# A nanobody against succinate-semialdehyde dehydrogenase

The starting design is a 124-residue nanobody whose three CDR loops rest on a largely helical patch of NADP+-dependent succinate-semialdehyde dehydrogenase from Pseudomonadota.

Target: METVANFIHGECVTGSGQRIQAIFNPATGEQIRQVVMSTAQETERAIAAAQQAFAAWSRQSPLKRARVLFRFKALLEQNMDSLARLVSEEHGKVYSDAVGELTRGLEVVEFACGIPHLQKGEHSANVGTGVDSHSLMQPLGVCAGVTPFNFPAMVPMWMFPIALATGNTFVLKPSEKDPSLPLALAKLLKEAGLPDGVFNVVQGDKEAVDVLLTDPRVQAVSFVGSTPIAEYIYQTASAHGKRCQALAGRKTTAF

Starting binder: QVQLVESGGGLVQAGDSLTLSCAASGRTFSLNAMGWFRQHPGKEREFVASINWTGDSTYYADSVKGRFTISRDDVKNMVYLQMNSLKPEDTAVYYCAASDNIYAGRISDLKNYWGQGTQVTVSS

In silico complex, binder last:
Amino acid sequence: METVANFIHGECVTGSGQRIQAIFNPATGEQIRQVVMSTAQETERAIAAAQQAFAAWSRQSPLKRARVLFRFKALLEQNMDSLARLVSEEHGKVYSDAVGELTRGLEVVEFACGIPHLQKGEHSANVGTGVDSHSLMQPLGVCAGVTPFNFPAMVPMWMFPIALATGNTFVLKPSEKDPSLPLALAKLLKEAGLPDGVFNVVQGDKEAVDVLLTDPRVQAVSFVGSTPIAEYIYQTASAHGKRCQALAGRKTTAF
Amino acid sequence: QVQLVESGGGLVQAGDSLTLSCAASGRTFSLNAMGWFRQHPGKEREFVASINWTGDSTYYADSVKGRFTISRDDVKNMVYLQMNSLKPEDTAVYYCAASDNIYAGRISDLKNYWGQGTQVTVSS
């Protein structure tokens, strides 16, 4: 049985935890893979990798960061068929809907590629006023994203490309029900030239999420999912001094 | 244009080691299963080894298990076959193969792309 790995410091790493969850193809009802629920220690290692990568990545020029994202966009386009089939296999949506989801994610990647122009425009526009109300762009540090089953591609791609373009590093915890697509994205980011540790994927459930919410190295958390979980994440992350965006239900907006 | 190009074949003696390389171009295969087949004189191609898209699952024919190791480098778009303890019966043309299918490392799925092959000859 194939096991879906974590992606930590540029490598696929099989989880060492004791709790294993089956991954089903909803169209057939058959188990196709499995995933190991990552331990707190494994999640801390992903955060450490992201923190170690932050200094170099945040000092990289915005244009050089954008070039990685342009190459990532090209790789996504070249692999659209394979990525859409992976979404369909684990989520169960039809191929055309999977392509549509990936296409919406690509639009955000394209937006992120334009970040250097937005940063230049914002700084120029604020000369003489001292107000920077439209500034997108100071790196925070390590950011985390927790994403839902229903959008294994689009919601992660709403979160991490903008964070990376602005000089942050990232730890993603995708849904344990359809975790393979986010792992494929991590592999394509590395192929695009993203330095090791800048983007990481931790498979798991509440144990991993709680580390992302409470570890002092994580500066920001984004969540899309159910209302009770959004409330928990918001309350817990805010209590630990983190910037938090928690969106519930069908309120997710594509750019 | 997609191409798989094998290299590293040659004439060696029984007991020697040899490393085959497969360079892919025209697209990336980082999201695909890859593998090696071989063809003995006068016979059909037979499976040797395969590796899944993440590199964490490998499969070997019984005749090579414990002696051959498959690996991949997705940044370089390369697949390797380390062949140790070579025997005269390993003499064959070795072919690199790749799947178009992202979610299956099955042998039947490896037949979408083929290289031209590299000759390995193991003398007694």

Numbering is sequential along each chain, not by an antibody scheme. CDR1 lies against target Leu83, Leu188 and Glu191, CDR2 spans target Glu2, Cys12 and Lys187, and CDR3 meets target Ser82 and Leu86.

Nothing here is measured in a lab: every structure and outcome is a computed prediction. Each step mutates the baseline, meaning the best binder so far.

## CDR1 and its neighboring loops

Binder Ser30 hydrogen-bonds to target Lys187 and Glu191, while Leu31 nestles among target Asn79, Leu83, Ala184 and Leu188. Is S30D+L31S tolerated without loss of affinity?

No, predicted affinity falls sharply, and no reliable pose emerges. Serine may underfill a nonpolar pocket and aspartate may repel target Glu191, but the effects cannot be separated.

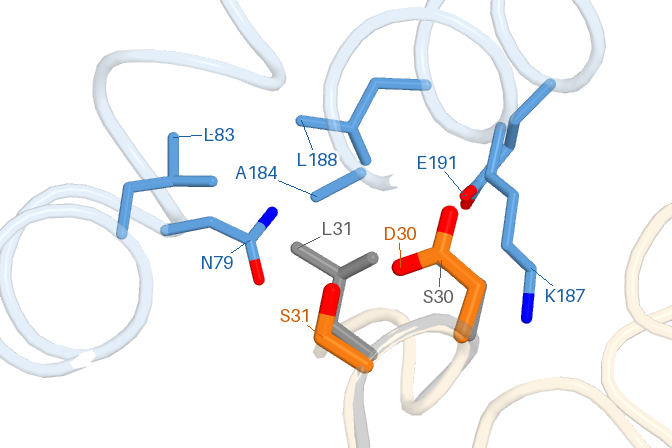
S30D+L31S laid onto the baseline pose near target Leu83 and Glu191, with old side chains gray, new ones orange and target residues blue. Throughout, dashed lines are the polar contacts of just the one model drawn; the description keeps to bonds found in a majority of the models.

Binder Asn52 hydrogen-bonds to target Glu2, as Ser30 does to target Glu191. Keep or toss S30R+N52R?

Toss; predicted binding worsens. The binder's placement becomes uncertain, perhaps because long arginines fit poorly where short polar residues sat, even with acidic partners nearby.

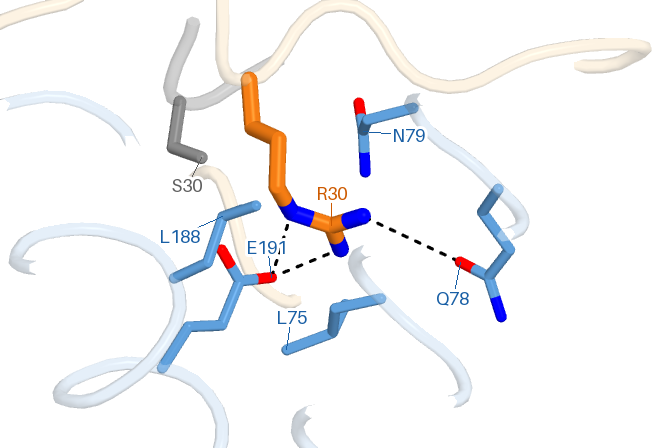
S30R with target Gln78, Asn79 and Glu191.

Binder Thr54 touches target Cys12, and Ile102 leans on target Ser82 and Leu86. How does T54R+I102L rate for binding?

Neutral, most likely, by the prediction, so the baseline stays. Both replacements retain those contacts, and Arg54 adds a hydrogen bond to the backbone of target Thr3 without evident net benefit.

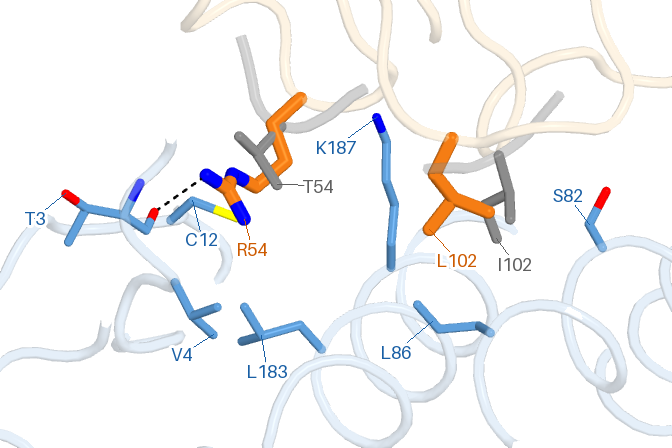
T54R+I102L with target Thr3, Cys12, Ser82 and Leu86.

S30N+L31E replaces the binder's serine beside target Glu191 and its leucine between target Leu83 and Leu188. Does this variant bind more tightly than the baseline?

No, it is predicted to bind far less tightly, with no trustworthy pose. Burying glutamate's charge among leucines is a plausible cause, though Asn30 may contribute.

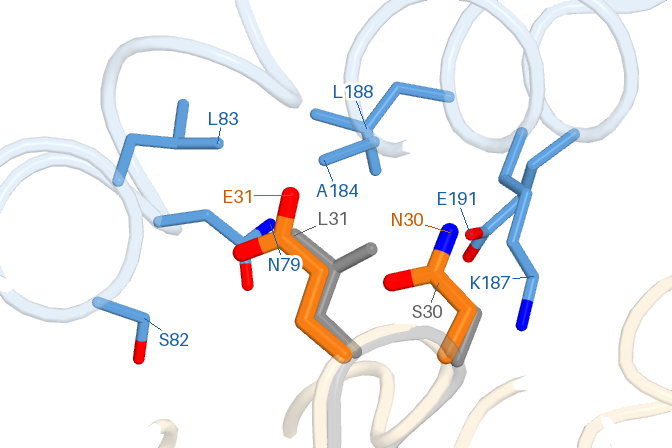
S30N+L31E laid onto the baseline pose near target Leu83, Leu188 and Glu191.

## CDR2 and CDR3, from the helices to the target's N-terminus

Binder Trp53 hydrogen-bonds to target Glu2 and covers target Leu183, Ala184 and Lys187, while Ile102 meets target Ser82 and Leu86. Is W53F+I102F tolerated without loss of affinity?

Yes, predicted affinity even improves, making this the baseline. Phe53 keeps the packing but loses the bond to target Glu2, which binder Tyr59 now engages. Phe102 additionally reaches target Leu83 and Ala184. Fuller nonpolar coverage may explain the gain, though neither mutation is tested alone.

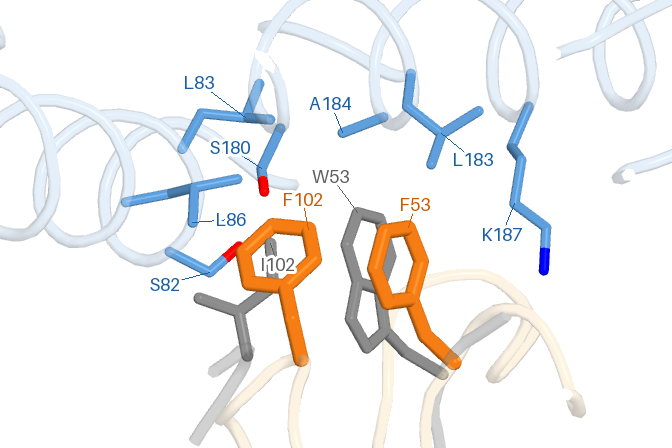
W53F+I102F with target Leu83, Leu86, Leu183 and Ala184.

Binder Phe53 rests on target Leu183, Ala184 and Lys187, and Tyr103 now contacts target Glu2, Arg33 and Ser180. Keep or toss F53L+Y103G?

Toss; modelled binding is much worse, and the binder cannot be placed with confidence. Removing both rings probably strips away packing, and glycine may also loosen CDR3.

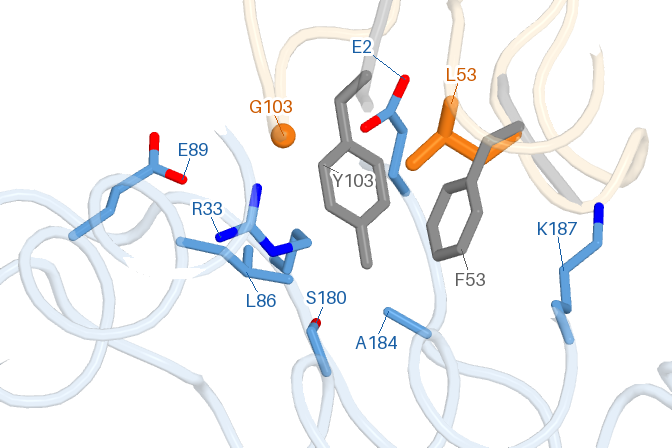
F53L+Y103G laid onto the baseline pose near target Arg33, Ser180 and Lys187.

Binder Phe102 lies across target Ser82, Leu83, Leu86 and Ala184. How does F102M rate for binding?

Beneficial, most likely: the prediction improves and the mutation is carried forward. Met102 touches the same residues, and binder Asp100 gains a backbone hydrogen bond to target Ser82. Flexible methionine may let the loop settle better than a rigid ring does.

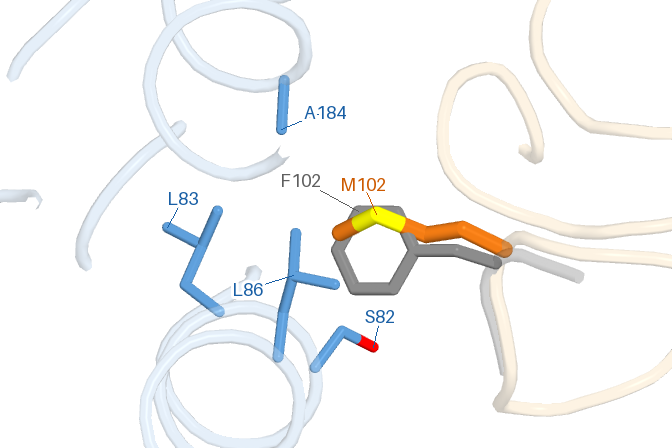
F102M with target Ser82, Leu83, Leu86 and Ala184.

Binder Ser57 only grazes target Glu2 and Thr3, while Gly105 makes a backbone hydrogen bond to that glutamate. Does S57R+G105D bind more tightly than the baseline?

No, less tightly, according to the prediction. Both new side chains contact target Glu2, but the backbone bond disappears and Asp105 brings a like charge close. That repulsion may outweigh any attraction from Arg57.

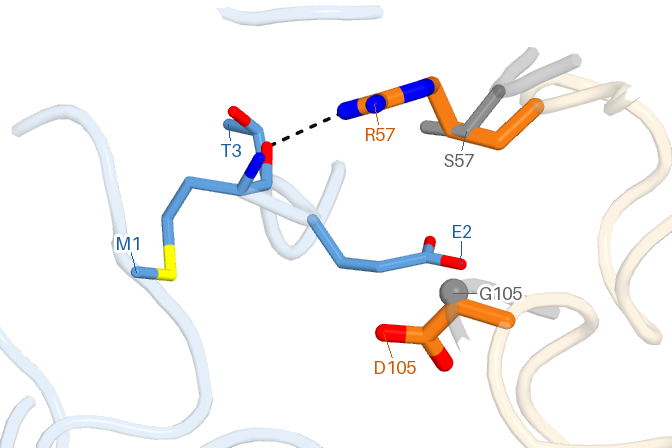
S57R+G105D with target Met1, Glu2 and Thr3.

Binder Tyr103 sits against target Glu2 and Arg33 and hydrogen-bonds to target Ser180. Is Y103N tolerated without loss of affinity?

No, much of the computed affinity is lost. Asn103 touches only target Glu2, and binder Tyr59 loses its hydrogen bond there. Asparagine seems too short to span the surface that the ring covers.

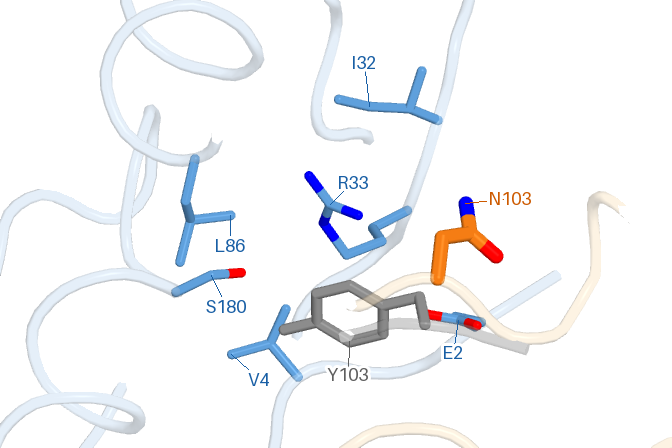
Y103N with target Glu2, Arg33 and Ser180.

## In and around the pocket at target Leu83

Binder Leu31 occupies the pocket lined by target Leu83 and Leu188, and Thr54 touches target Cys12 and Leu183. Keep or toss L31Y+T54P?

Toss; predicted binding drops steeply, leaving no dependable pose. Tyrosine may fit the pocket poorly, proline may distort CDR2, or both.

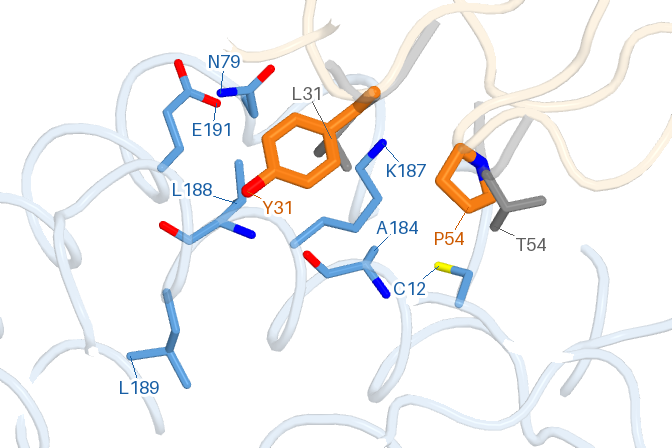
L31Y+T54P laid onto the baseline pose near target Cys12, Asn79 and Leu188.

Binder Asp100 has a backbone hydrogen bond to target Ser82, beside the pocket holding Leu31. How does L31H+D100E rate for binding?

Very harmful, most likely, and the prediction settles on no clear pose. Glutamate could in principle keep a backbone bond, so polar histidine in the pocket is the likelier culprit, though this is unproven.

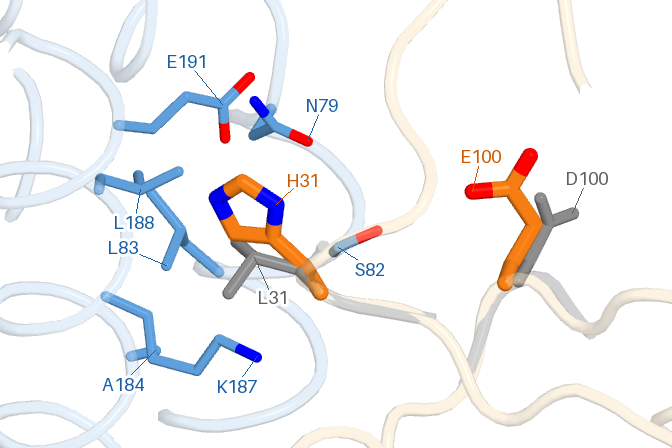
L31H+D100E laid onto the baseline pose near target Ser82, Leu83 and Leu188.

Binder Phe53 covers target Leu183, Ala184 and Lys187, while Tyr103 reaches target Glu2, Arg33 and Ser180. Does F53P+Y103W bind more tightly than the baseline?

No, it is modelled to bind less tightly, and in a different pose. Pro53 makes no lasting contact, while Trp103 lands among target Asn79, Leu83, Leu86 and Leu188. The shift suggests that this nonpolar patch can draw in a large ring without making up for the lost arrangement.

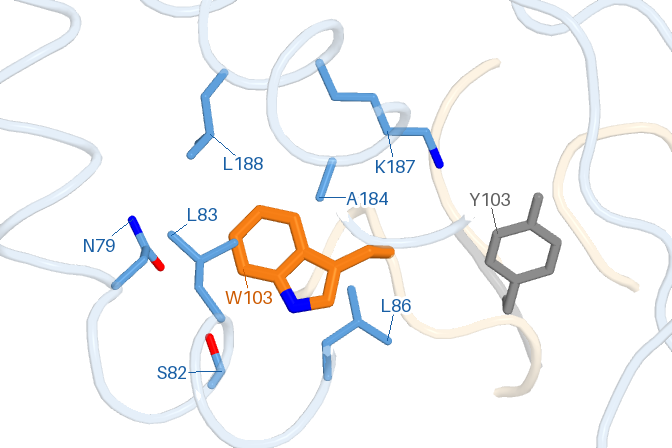
Y103W near target Leu83, Leu86 and Leu188, with the old binder laid onto the new pose.

Binder Leu31 contacts target Asn79, Leu83, Ala184 and Leu188. Is L31W alone tolerated without loss of affinity?

No, predicted affinity declines. Trp31 touches more of the target and hydrogen-bonds to its Asn79, but binder Phe53 loses contact with target Ala184 and its backbone bond to target Lys187. The bulky ring appears to gain contacts at its neighbor's expense.

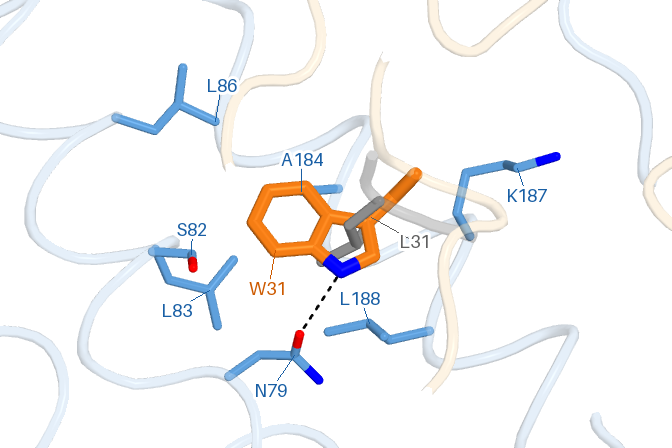
L31W with target Asn79, Leu83, Ala184 and Lys187.

L31T puts threonine in place of that same leucine between target Leu83 and Leu188. Keep or toss?

Toss; computed binding is far weaker, with no convincing pose. This mutation isolates position 31, and suggests that a shorter, more polar side chain cannot fill the pocket as leucine does.

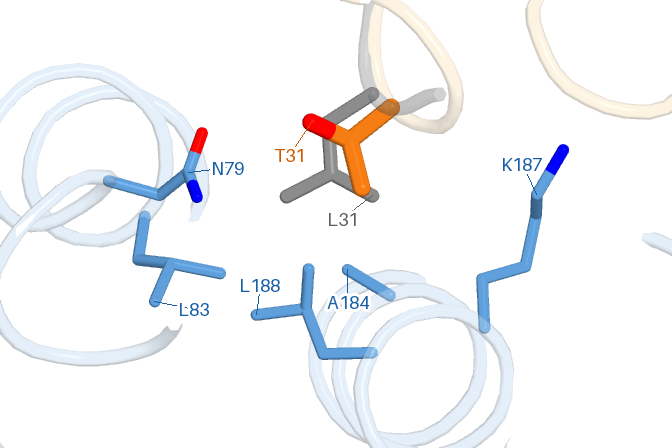
L31T laid onto the baseline pose near target Asn79, Leu83 and Leu188.

Binder Met102 spans target Ser82, Leu83, Leu86 and Ala184, and Ala104 has a backbone hydrogen bond to target Glu2. How does M102F+A104I rate for binding?

Neutral, most likely, as predicted, and the baseline stands. Both positions keep their contacts, although binder Tyr59 and Asp100 lose hydrogen bonds. Ile104 might offset the return to phenylalanine, but the contacts do not show how.

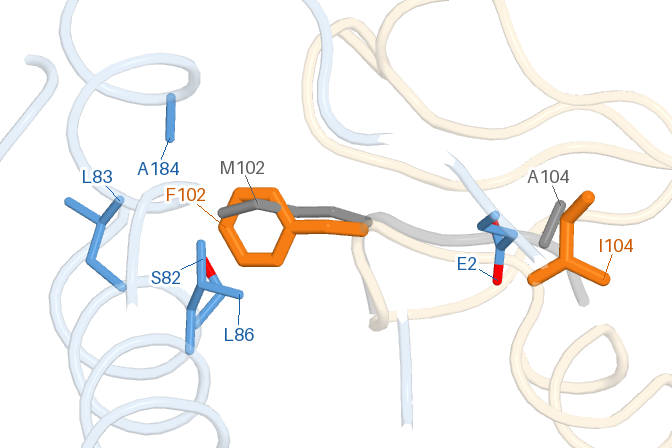
M102F+A104I with target Glu2, Ser82, Leu83 and Leu86.

## The edges at target Cys12 and Glu191

Binder Asp56 hydrogen-bonds to target Thr14. Does the D56L variant bind more tightly than the baseline?

Yes, it is predicted to bind more tightly and becomes the baseline. Leu56 lies against Cys12 and Val13 on a target strand. Covering these nonpolar residues is probably worth more than a hydrogen bond that competes with water.

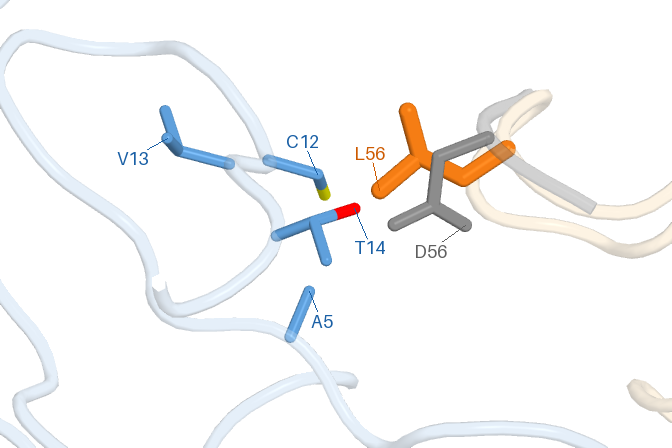
D56L with target Cys12, Val13 and Thr14.

Binder Ser30 hydrogen-bonds to target Lys187 and Glu191, whereas Asp109 has no consistent partner on the target. Is S30V+D109E tolerated without loss of affinity?

Yes, and modelled affinity even improves, so both mutations stay. Val30 trades the hydrogen bonds for packing against target Glu191, while Glu109 still has no regular contact. The contacts do not clearly explain the gain, and neither mutation can take sole credit.

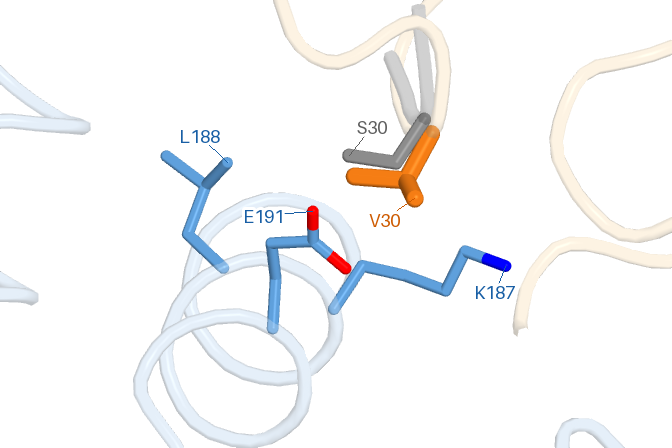
S30V with target Lys187, Leu188 and Glu191.

## The whole interface

The best design carries S30V+W53F+D56L+I102M+D109E. It has a confidently modelled interface and is predicted to bind far better than the start.

Final binder: QVQLVESGGGLVQAGDSLTLSCAASGRTFVLNAMGWFRQHPGKEREFVASINFTGLSTYYADSVKGRFTISRDDVKNMVYLQMNSLKPEDTAVYYCAASDNMYAGRISELKNYWGQGTQVTVSS

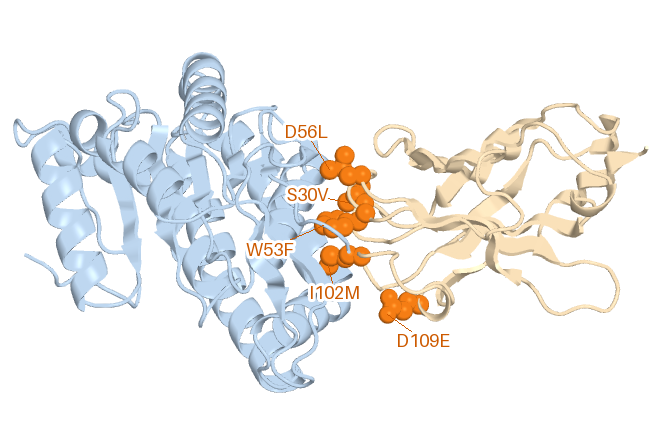
The final complex, with the target pale blue, the binder pale orange and side chains that differ from the start as orange spheres.

What does this target want from a binder? The predictions favor well-fitted nonpolar side chains on the helical patch around target Leu83 and Ala184: leucine at binder position 31, an aromatic ring at 53 and flexible methionine at 102. They also favor tyrosine at 103, reaching target Arg33 and Ser180, and leucine at 56, against target Cys12 and Val13.

Polar contacts surround this core. Binder Asn52, Tyr59, Ala104 and Gly105 hydrogen-bond to target Glu2, binder Thr28 bonds to target Glu191, and framework Asp74 forms a salt bridge with target Lys187.

The predictions argue most directly against a small polar or oversized residue at binder position 31 and against shortening Tyr103. On the weaker evidence of paired mutations, they also disfavor prolines in CDR2, arginines at 30 and 52, and acidic side chains beside target Glu2 or Glu191.